# Substitutions in a nanobody against a Persicobacter HPt domain-containing protein

Target, the HPt domain-containing protein from Persicobacter: MSKLTDLTYLKSVCDGDSSFMTEMIETFLQGTPEIIDQLKVACKNQNWAEVGAVAHKVKPSITFMGIESMKDLILDIEHSGKDARNVEKLLGKIEEFENGCEMAYQELRETIAEINA

Starting nanobody, numbered sequentially along the chain: DVQLVESGGGLVQPGGSLRLSCAASGRTLRGYIMGWFRQAPGKEREFVVAIFGEDLTLDAVSLEGRFTISRDNAKNTVYLQINSLRPEDTAVYYCASGRGDPLNFMDKDSGVDYWGQGTLVTVSS

Backbone model:
């Protein structure tokens, strides 16, 4: 099966430094759940601009981890928040994004284990 | 150790453009996140724009695409092109560099390892 993550870009950035690559992956694993919680809280408070702002900030991390399947979704969440459009569906989209990230977390933990082997 | 030295600040007219440079010395910053922050009088330092890796860039949403970053790894230098300048863009602009996750870098200065001394941009009103 195809992986959800494509780490080609991250490997190029880290230039063979496995410790650096591990650190970047671990920072993503630790920080992204907090960002998703911020998205949910903002959405439930109907703070659409904040949903857009938080979604905007996570885009580079999605690209670094090569989670291509989530790029359109996070962009849609960002624009829905920024423009206050389709907001009735926004929490569901954030939860879909959360689920996709959780599957990516599994792959990334396996990658760290392989680096450390 | 690394020093970041900004240049190119000055006085400009509203609607004008300005190009800032940030030269790094001490060692190459290949693979580092490079970016720009600014601090207007009486305000907290704020994120402006960053480049992650070779060509992945992200600006602050409020800047409406007027700020463009580029990097030249051979010269260990980053550039900030500022277009359509407004009086509210008046600030000291700081070059910044760091390793790690983009979120840490953009979320204030928690992911910044090196700061420049700053260059003043003044937009006349």
């Amino acid at each position: 099966m195809s992986k959800l993550t494509d780490l080609t870009y991250l490997k190029s950035v880290c230039d063979g430094d496995s410790s650096f690559m591990t650190e970047m992956i671990e920072t993503f694993l630790q920080g992204t759940p907090e960002i998703i919680d911020q998205l949910k809280v903002a959405c439930k408070n109907q703070n659409w601009a904040e949903v857009g702002a938080v979604a905007h900030k996570v885009k580079p991390s999605i690209t670094f981890m090569g989670i291509e399947s989530m790029k359109d979704l996070i962009l849609d969440i960002e624009h829905s928040g920024k423009d206050a459009r389709n907001v009735e569906k926004l929490l569901g989209k954030i939860e879909e994004f959360e689920n996709g990230c959780e599957m990516a977390y599994q792959e990334l933990r396996e990658t760290i284990a392989e680096i450390n082997a | 150790d690394v020093q970041l030295v900004e240049s190119g600040g000055g006085l400009v007219q509203p609607g004008g453009s300005l190009r800032l440079s940030c030269a790094a010395s001490g060692r190459t910053l290949r693979g580092y996140i490079m970016g720009w922050f600014r601090q207007a009088p009486g305000k907290e330092r704020e994120f402006v724009v960053a480049i992650f890796g070779e060509d992945l860039t992200l600006d602050a949403v409020s800047l409406e695409g007027r700020f463009t970053i580029s990097r030249d790894n051979a010269k260990n230098t980053v550039y900030l092109q500022i277009n359509s300048l407004r009086p509210e863009d008046t600030a000291v602009y700081y070059c910044a560099s760091g390793r790690g996750d983009p979120l840490n870098f953009m979320d204030k200065d928690s992911g910044v390892d090196y700061w420049g001394q700053g260059t003043l941009v003044t937009v006349s009103s």

All structures were computed rather than measured, so every effect on binding is a prediction.

## The CDR2 and CDR3 loops around target Pro60 and Phe64

The first variant changed binder leucine 56 to glutamine and aspartate 59 to glutamate, which greatly hurt predicted binding relative to the starting baseline. Leu56 had packed against target Pro60, Thr63 and Phe64, and Asp59 had formed a backbone hydrogen bond with target His56. The variant could not be placed reliably on the target. A polar side chain may have suited that largely nonpolar patch poorly, but the two substitutions were not separated.

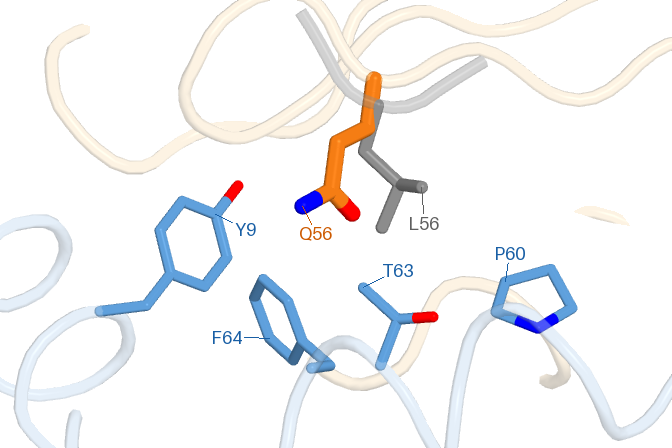
Leucine 56 to glutamine, with the old side chain in gray, the new one in orange, and target Tyr9, Pro60, Thr63 and Phe64 in blue. Throughout, dashed lines are the polar contacts of just the one model drawn; the discussion ignores those that don't recur across predictions.

Introduced together, glycine 53 to leucine and proline 102 to alanine loosened modelled binding. Leu53 rested against target Tyr9, Val13 and Phe64, which glycine had only grazed. Ala102, however, kept just a faint contact with target Pro60, whereas proline had engaged both Pro60 and Phe64. The packing lost in CDR3 may have outweighed that added in CDR2.

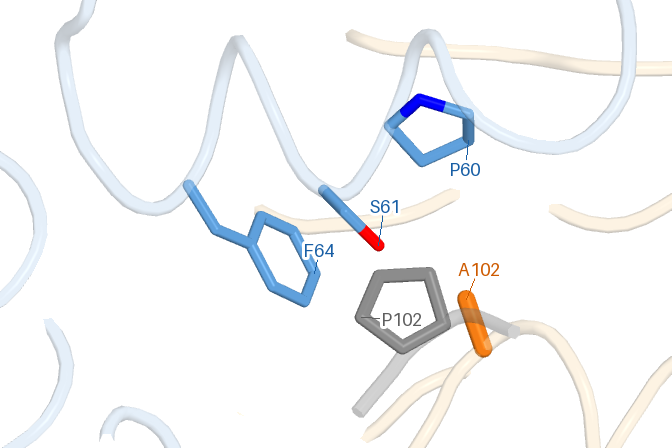
Proline 102 to alanine, beside target Pro60, Ser61 and Phe64.

The model suggested that leucine 56 to isoleucine with leucine 58 to phenylalanine left affinity higher than before. Ile56 retained target Thr63 and Phe64 and exchanged Pro60 for Tyr9, while Phe58 retained target Pro60 and exchanged His56 for Phe64. Binder Arg30 also gained a hydrogen bond to the backbone of target Ser12. A better nonpolar fit was plausible, although neither substitution could be credited alone. Both entered the baseline.

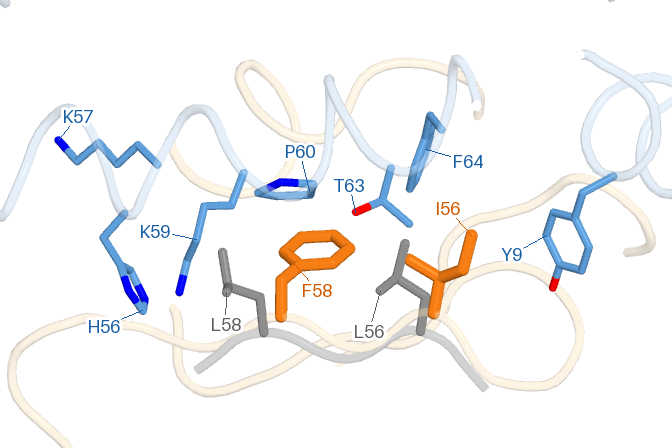
Leucine 56 to isoleucine and leucine 58 to phenylalanine, near target Tyr9, His56, Pro60, Thr63 and Phe64.

Against this baseline, the predicted outcome for phenylalanine 52 to tyrosine with isoleucine 56 to proline was a large loss. Phe52 had lain against target Tyr9, Leu10, Val13, Met24 and Phe64, and Ile56 against target Tyr9, Thr63 and Phe64. No dependable arrangement emerged for the variant. The added hydroxyl may have been costly to bury, or proline may have distorted the loop.

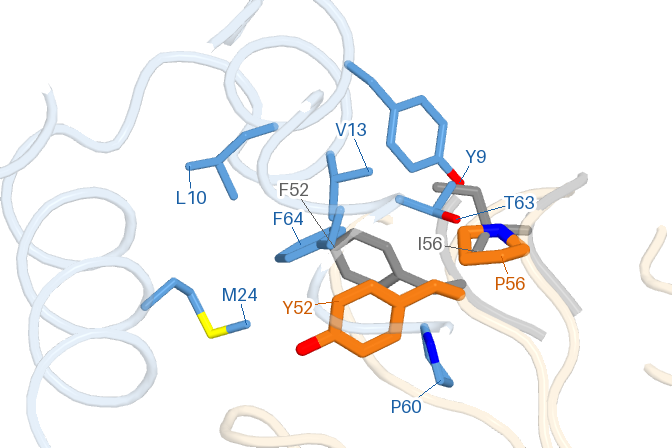
Phenylalanine 52 to tyrosine and isoleucine 56 to proline, near target Tyr9, Val13, Met24, Thr63 and Phe64.

## Contacts near target Ser12 and His56

Arginine 30 to glycine was evaluated alone and hurt computed binding. The hydrogen bond to the backbone of target Ser12 disappeared, leaving only a marginal contact with target Val13. Binder Ile33, Phe52 and Phe58 also lost some packing, suggesting that the long CDR1 side chain helped seat the wider interface.

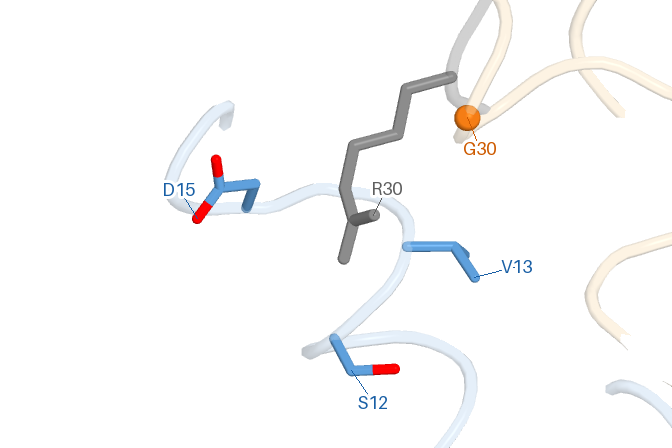
Arginine 30 to glycine, beside target Ser12, Val13 and Asp15.

Built into the baseline, phenylalanine 58 to aspartate sharply weakened predicted binding. Asp58 hydrogen-bonded to target His56 and still met Pro60, but no longer reached Phe64. Binder Phe52 also lost target Val13 and Met24. The new polar bond apparently could not repay the lost packing and the cost of stripping water from a carboxylate.

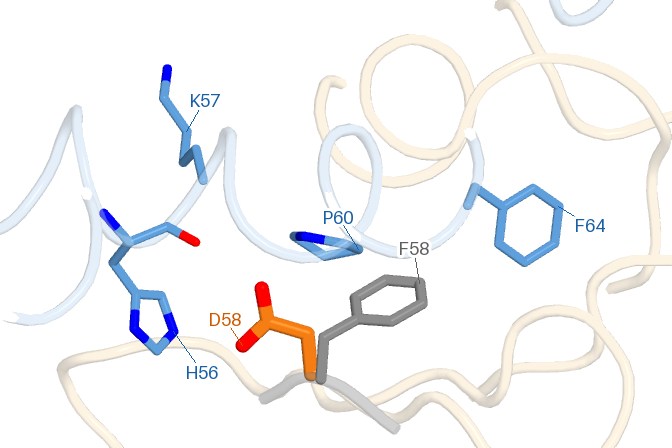
Phenylalanine 58 to aspartate, with target His56, Lys57, Pro60 and Phe64.

Modelling indicated that glycine 53 to tyrosine left affinity lower than before. The ring turned glancing contacts with target Tyr9 and Val13 into full packing. However, binder Glu54 lost its backbone hydrogen bond to target Tyr9, and binder Phe52 lost target Met24, so accommodating the ring may have displaced its neighbors.

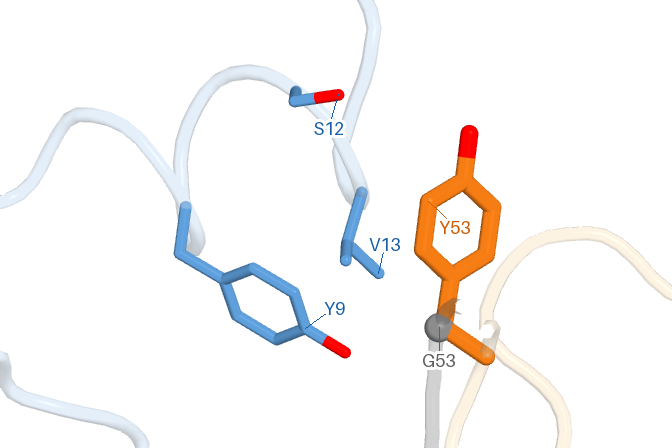
Glycine 53 to tyrosine, beside target Tyr9, Ser12 and Val13.

## CDR3 and the target helices

For proline 102 to valine combined with leucine 103 to lysine, the computed binding outcome was a large loss. Pro102 had covered target Pro60 and Phe64, and Leu103 had leaned on target Ile35 and Lys57. The variant had no well-defined position on the target. A positive charge near target Lys57 was one possible cause, but there were no new contacts to confirm it.

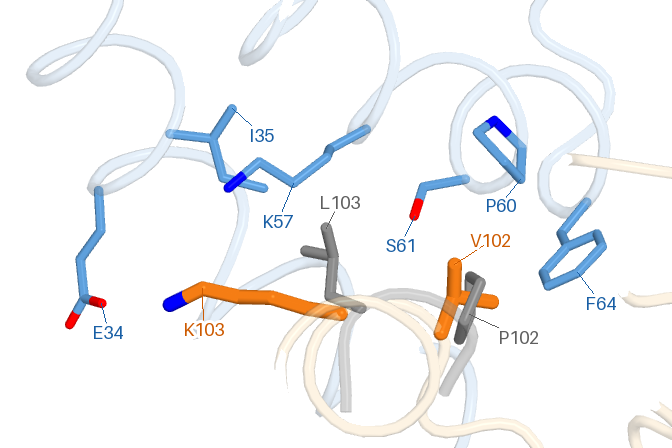
Proline 102 to valine and leucine 103 to lysine, near target Ile35, Lys57, Pro60 and Phe64.

Glycine 53 to tyrosine was then evaluated with proline 102 to tyrosine, and the pair helped predicted binding. Where proline had met target Pro60 and Phe64, Tyr102 packed against target Met24, Thr27, Ser61 and Phe64 and hydrogen-bonded to the backbone of Met24 and Phe28. Binder Tyr53 now lay against target Val13, Met24 and Phe64. Because Tyr53 alone had been unfavorable on the same baseline, Tyr102 made the difference, probably by combining a broad ring with an anchoring hydroxyl. Whether it needed Tyr53 was not tested. Both were carried forward.

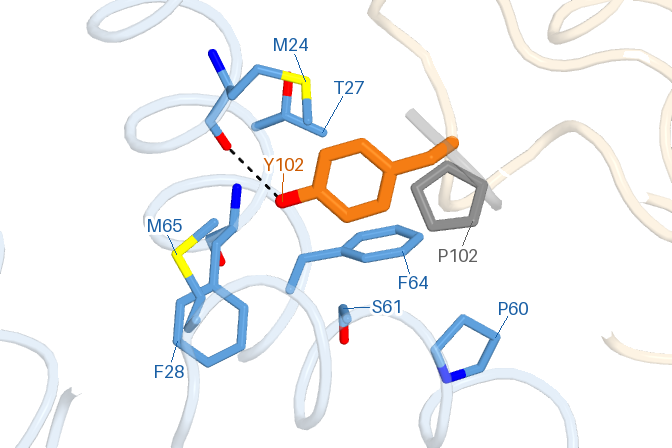
Proline 102 to tyrosine, among target Met24, Thr27, Phe28, Ser61 and Phe64.

## The surface around target Val13 and Phe20

Added to the new baseline, arginine 30 to glutamine and arginine 99 to tryptophan loosened modelled binding. Gln30 lost the hydrogen bond to target Ser12 and found no lasting partner. Trp99 stayed against target Phe20 and hydrogen-bonded to Glu23, but gave up the salt bridge with Asp17. Long, positive side chains seemed better matched to this acidic region, although the individual effects were unresolved.

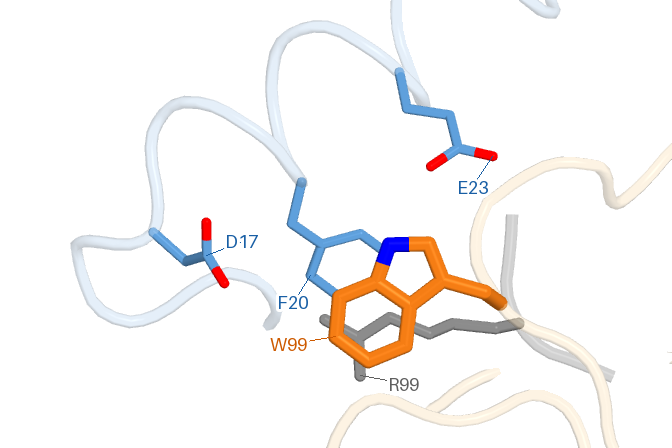
Arginine 99 to tryptophan, with target Asp17, Phe20 and Glu23.

The model put affinity far lower after the substitutions phenylalanine 52 to serine and tyrosine 53 to tryptophan. Ser52 hydrogen-bonded to target Tyr9 and kept Phe64 but lost Pro60. Trp53 merely brushed target Tyr9, abandoning Val13, Met24 and Phe64. Binder Glu54 and Asp55 both lost backbone hydrogen bonds to target Tyr9, suggesting that the redistributed bulk unseated CDR2.

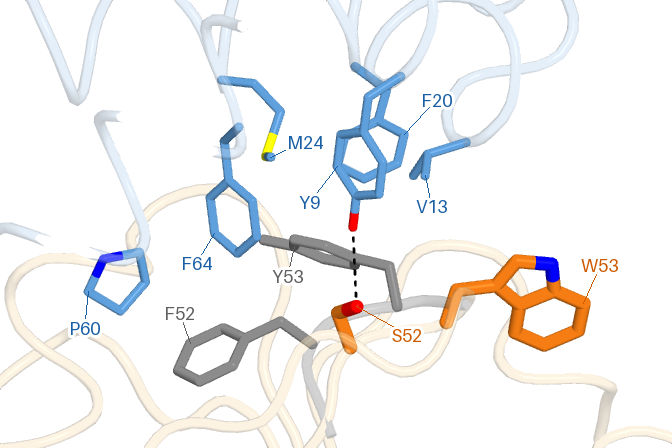
Phenylalanine 52 to serine and tyrosine 53 to tryptophan, near target Tyr9, Val13, Met24, Pro60 and Phe64.

Compared with the baseline, changing binder glycine 31 to asparagine made essentially no difference to predicted binding. Both residues only skimmed target Val13 and Phe20, consistent with a peripheral position that had room for an amide but no partner for it. Glycine was retained.

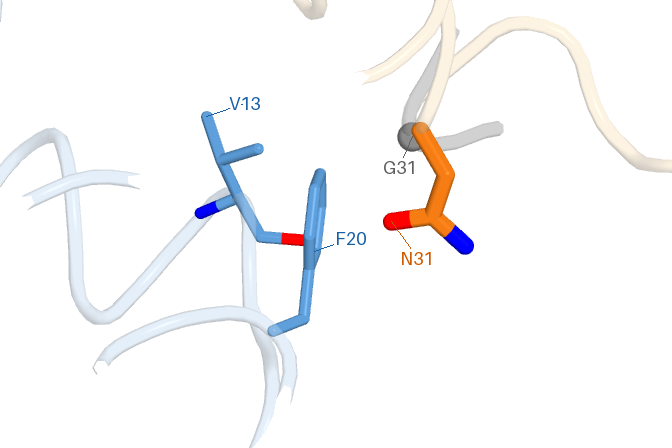
Binder glycine 31 to asparagine, beside target Val13 and Phe20.

## Target Tyr9 and the site around binder position 102

Binding was evaluated for aspartate 55 to phenylalanine with tyrosine 102 to phenylalanine, which were predicted to hurt it severely. Phe55 lost the backbone hydrogen bond to target Tyr9. Lacking the hydroxyl, Phe102 made no hydrogen bonds to target Met24 or Phe28 and packed only against Phe64. Either loss could have driven the result.

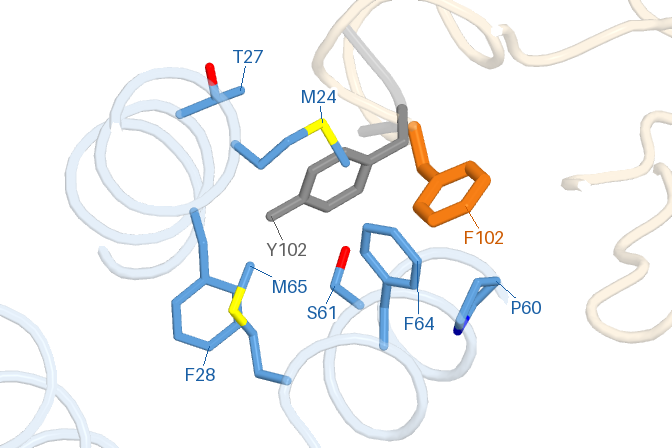
Tyrosine 102 to phenylalanine, among target Met24, Thr27, Phe28, Ser61 and Phe64.

Placed in the baseline, glutamate 54 to lysine and tyrosine 102 to glutamate greatly weakened computed binding. Despite the charge reversal, Lys54 preserved the hydrogen bonds to target Tyr9 and Ser12. Glu102 kept only target Phe64 of the tyrosine's partners. This pointed to a poorly accommodated charge at position 102, although the variant did not isolate it.

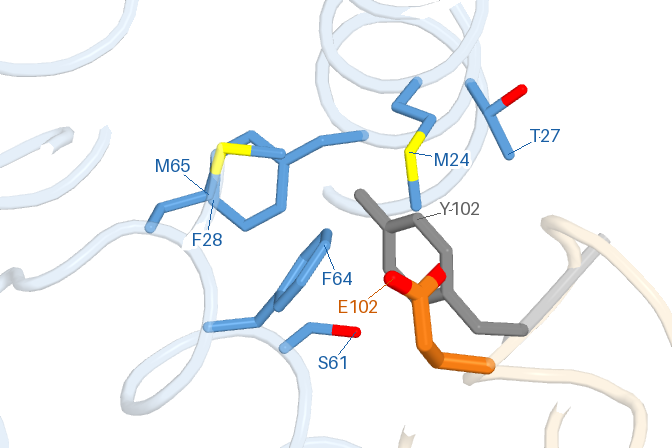
Tyrosine 102 to glutamate, with target Met24, Thr27, Phe28, Ser61 and Phe64.

According to the model, aspartate 55 to valine alone left affinity much lower. The backbone hydrogen bond to target Tyr9 gave way to a slight touch, and binder Glu54 lost its hydrogen bond to target Ser12 and its packing on Tyr9 and Ser12. Since valine has the same backbone groups as aspartate, its branched, nonpolar side chain probably acted by altering the shape of the loop.

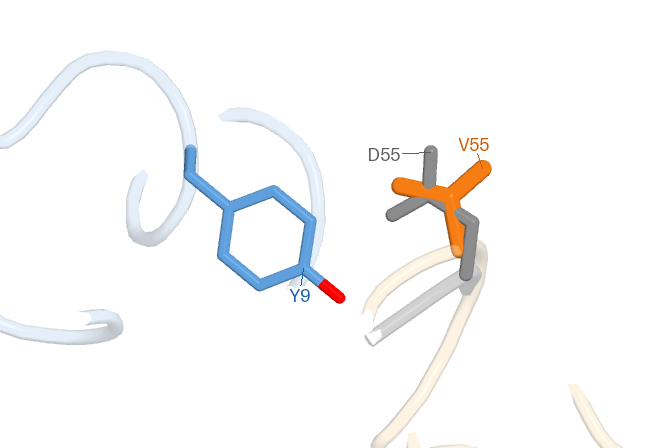
Aspartate 55 to valine, beside target Tyr9.

The predicted result of phenylalanine 52 to isoleucine was a large loss of binding. Ile52 still met target Phe64 but lost Pro60 and the backbone hydrogen bond to Tyr9. Hydrogen bonds from binder Arg30 to target Ser12 and from binder Glu54 to target Tyr9 also disappeared. Hydrophobicity alone appeared insufficient here, and the flat phenyl ring may have positioned the loop.

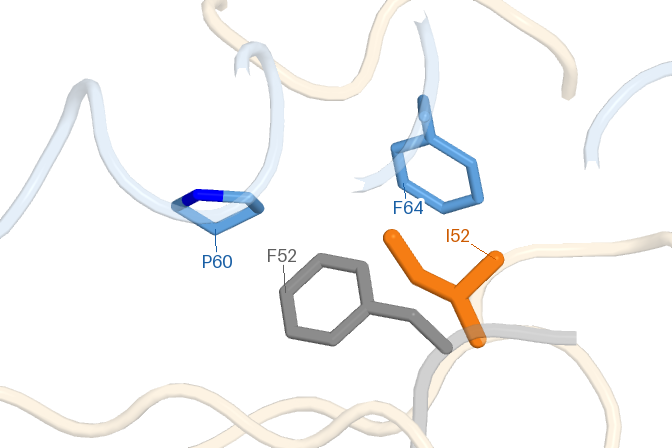
Phenylalanine 52 to isoleucine, with target Pro60 and Phe64.

Tyrosine 102 to isoleucine, evaluated singly, greatly impaired modelled binding. Ile102 contacted only target Phe64, forfeiting the packing on Met24, Thr27 and Ser61 and the hydrogen bonds to the target backbone. This variant isolated the importance of Tyr102. Phenylalanine and glutamate had lost the same contacts, implying that the site required both the ring's reach and its hydroxyl.

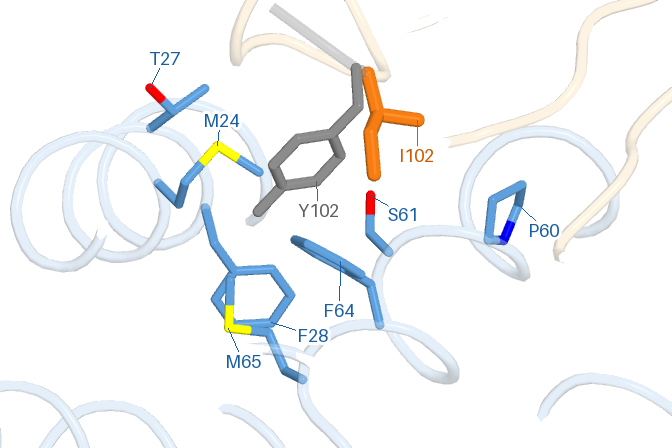
Tyrosine 102 to isoleucine, among target Met24, Thr27, Phe28, Ser61 and Phe64.

## CDR2 beside target His56 and Pro60

Introduced into the baseline, phenylalanine 58 to valine tightened predicted binding. In this baseline Phe58 had rested on target Lys59 and Pro60, whereas Val58 packed against target His56 and Pro60. Binder Ile56 gained a backbone hydrogen bond to target Tyr9 and binder Tyr102 gained packing on target Phe28, although binder Phe52 and Leu103 lost some packing. The smaller, still nonpolar side chain may have let both loops settle more favorably. The substitution was kept.

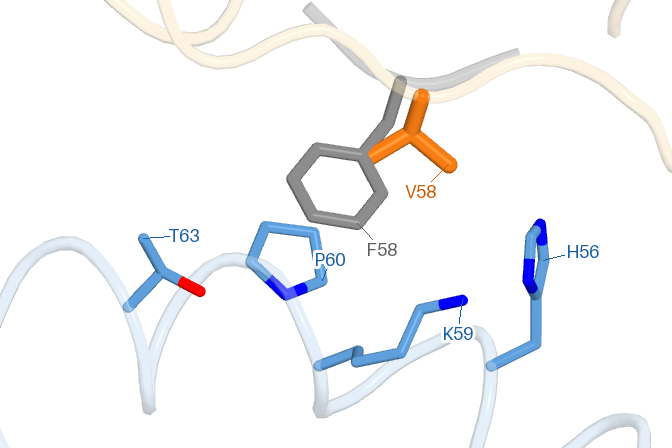
Phenylalanine 58 to valine, beside target His56, Lys59, Pro60 and Thr63.

## The interface as a whole

The best design carried Tyr53, Ile56, Val58 and Tyr102 and was predicted to bind far better than the starting nanobody, with a confidently modelled interface.

Final sequence: DVQLVESGGGLVQPGGSLRLSCAASGRTLRGYIMGWFRQAPGKEREFVVAIFYEDITVDAVSLEGRFTISRDNAKNTVYLQINSLRPEDTAVYYCASGRGDYLNFMDKDSGVDYWGQGTLVTVSS

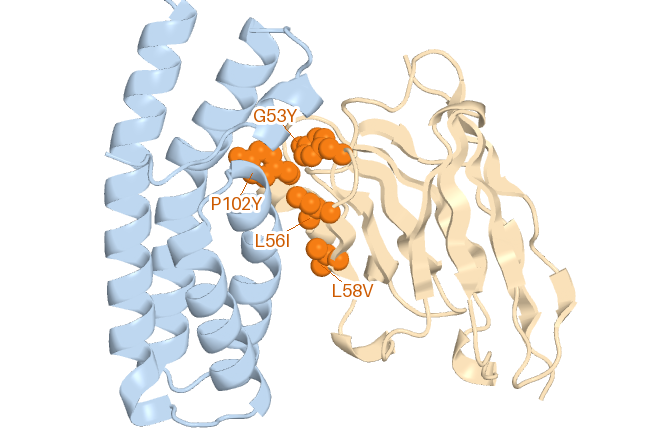
The final complex, with the target in pale blue, the binder in pale orange, and side chains that differ from the start as orange spheres.

The predictions favored a binder anchored by CDR2 and CDR3. In CDR3, they favored tyrosine at position 102, with its ring packed between target helices and its hydroxyl within reach of the backbone of target Met24 and Phe28. In CDR2, binder Phe52, Glu54, Asp55 and Ile56 made backbone hydrogen bonds to target Tyr9, and the phenyl ring at 52 and aspartate at 55 appeared to maintain that arrangement. Nonpolar side chains at binder positions 56 and 58 suited the patch around target Pro60 and Phe64, with valine preferred to phenylalanine at 58. Tyrosine at 53 was part of a gain only alongside Tyr102. Arginine was favored at binder position 30, and tentatively at 99, where the final model showed salt bridges to target Asp15 and Asp17, respectively.

The predictions disfavored aspartate at binder position 58, isoleucine at 52 or 102, and valine at 55. Paired substitutions argued less directly against glutamine or proline at 56, charges at 102 or 103, and removal of the Tyr102 hydroxyl. Added contacts alone did not ensure better predicted binding, and every variant that lost one of CDR2's backbone hydrogen bonds to target Tyr9 fared worse.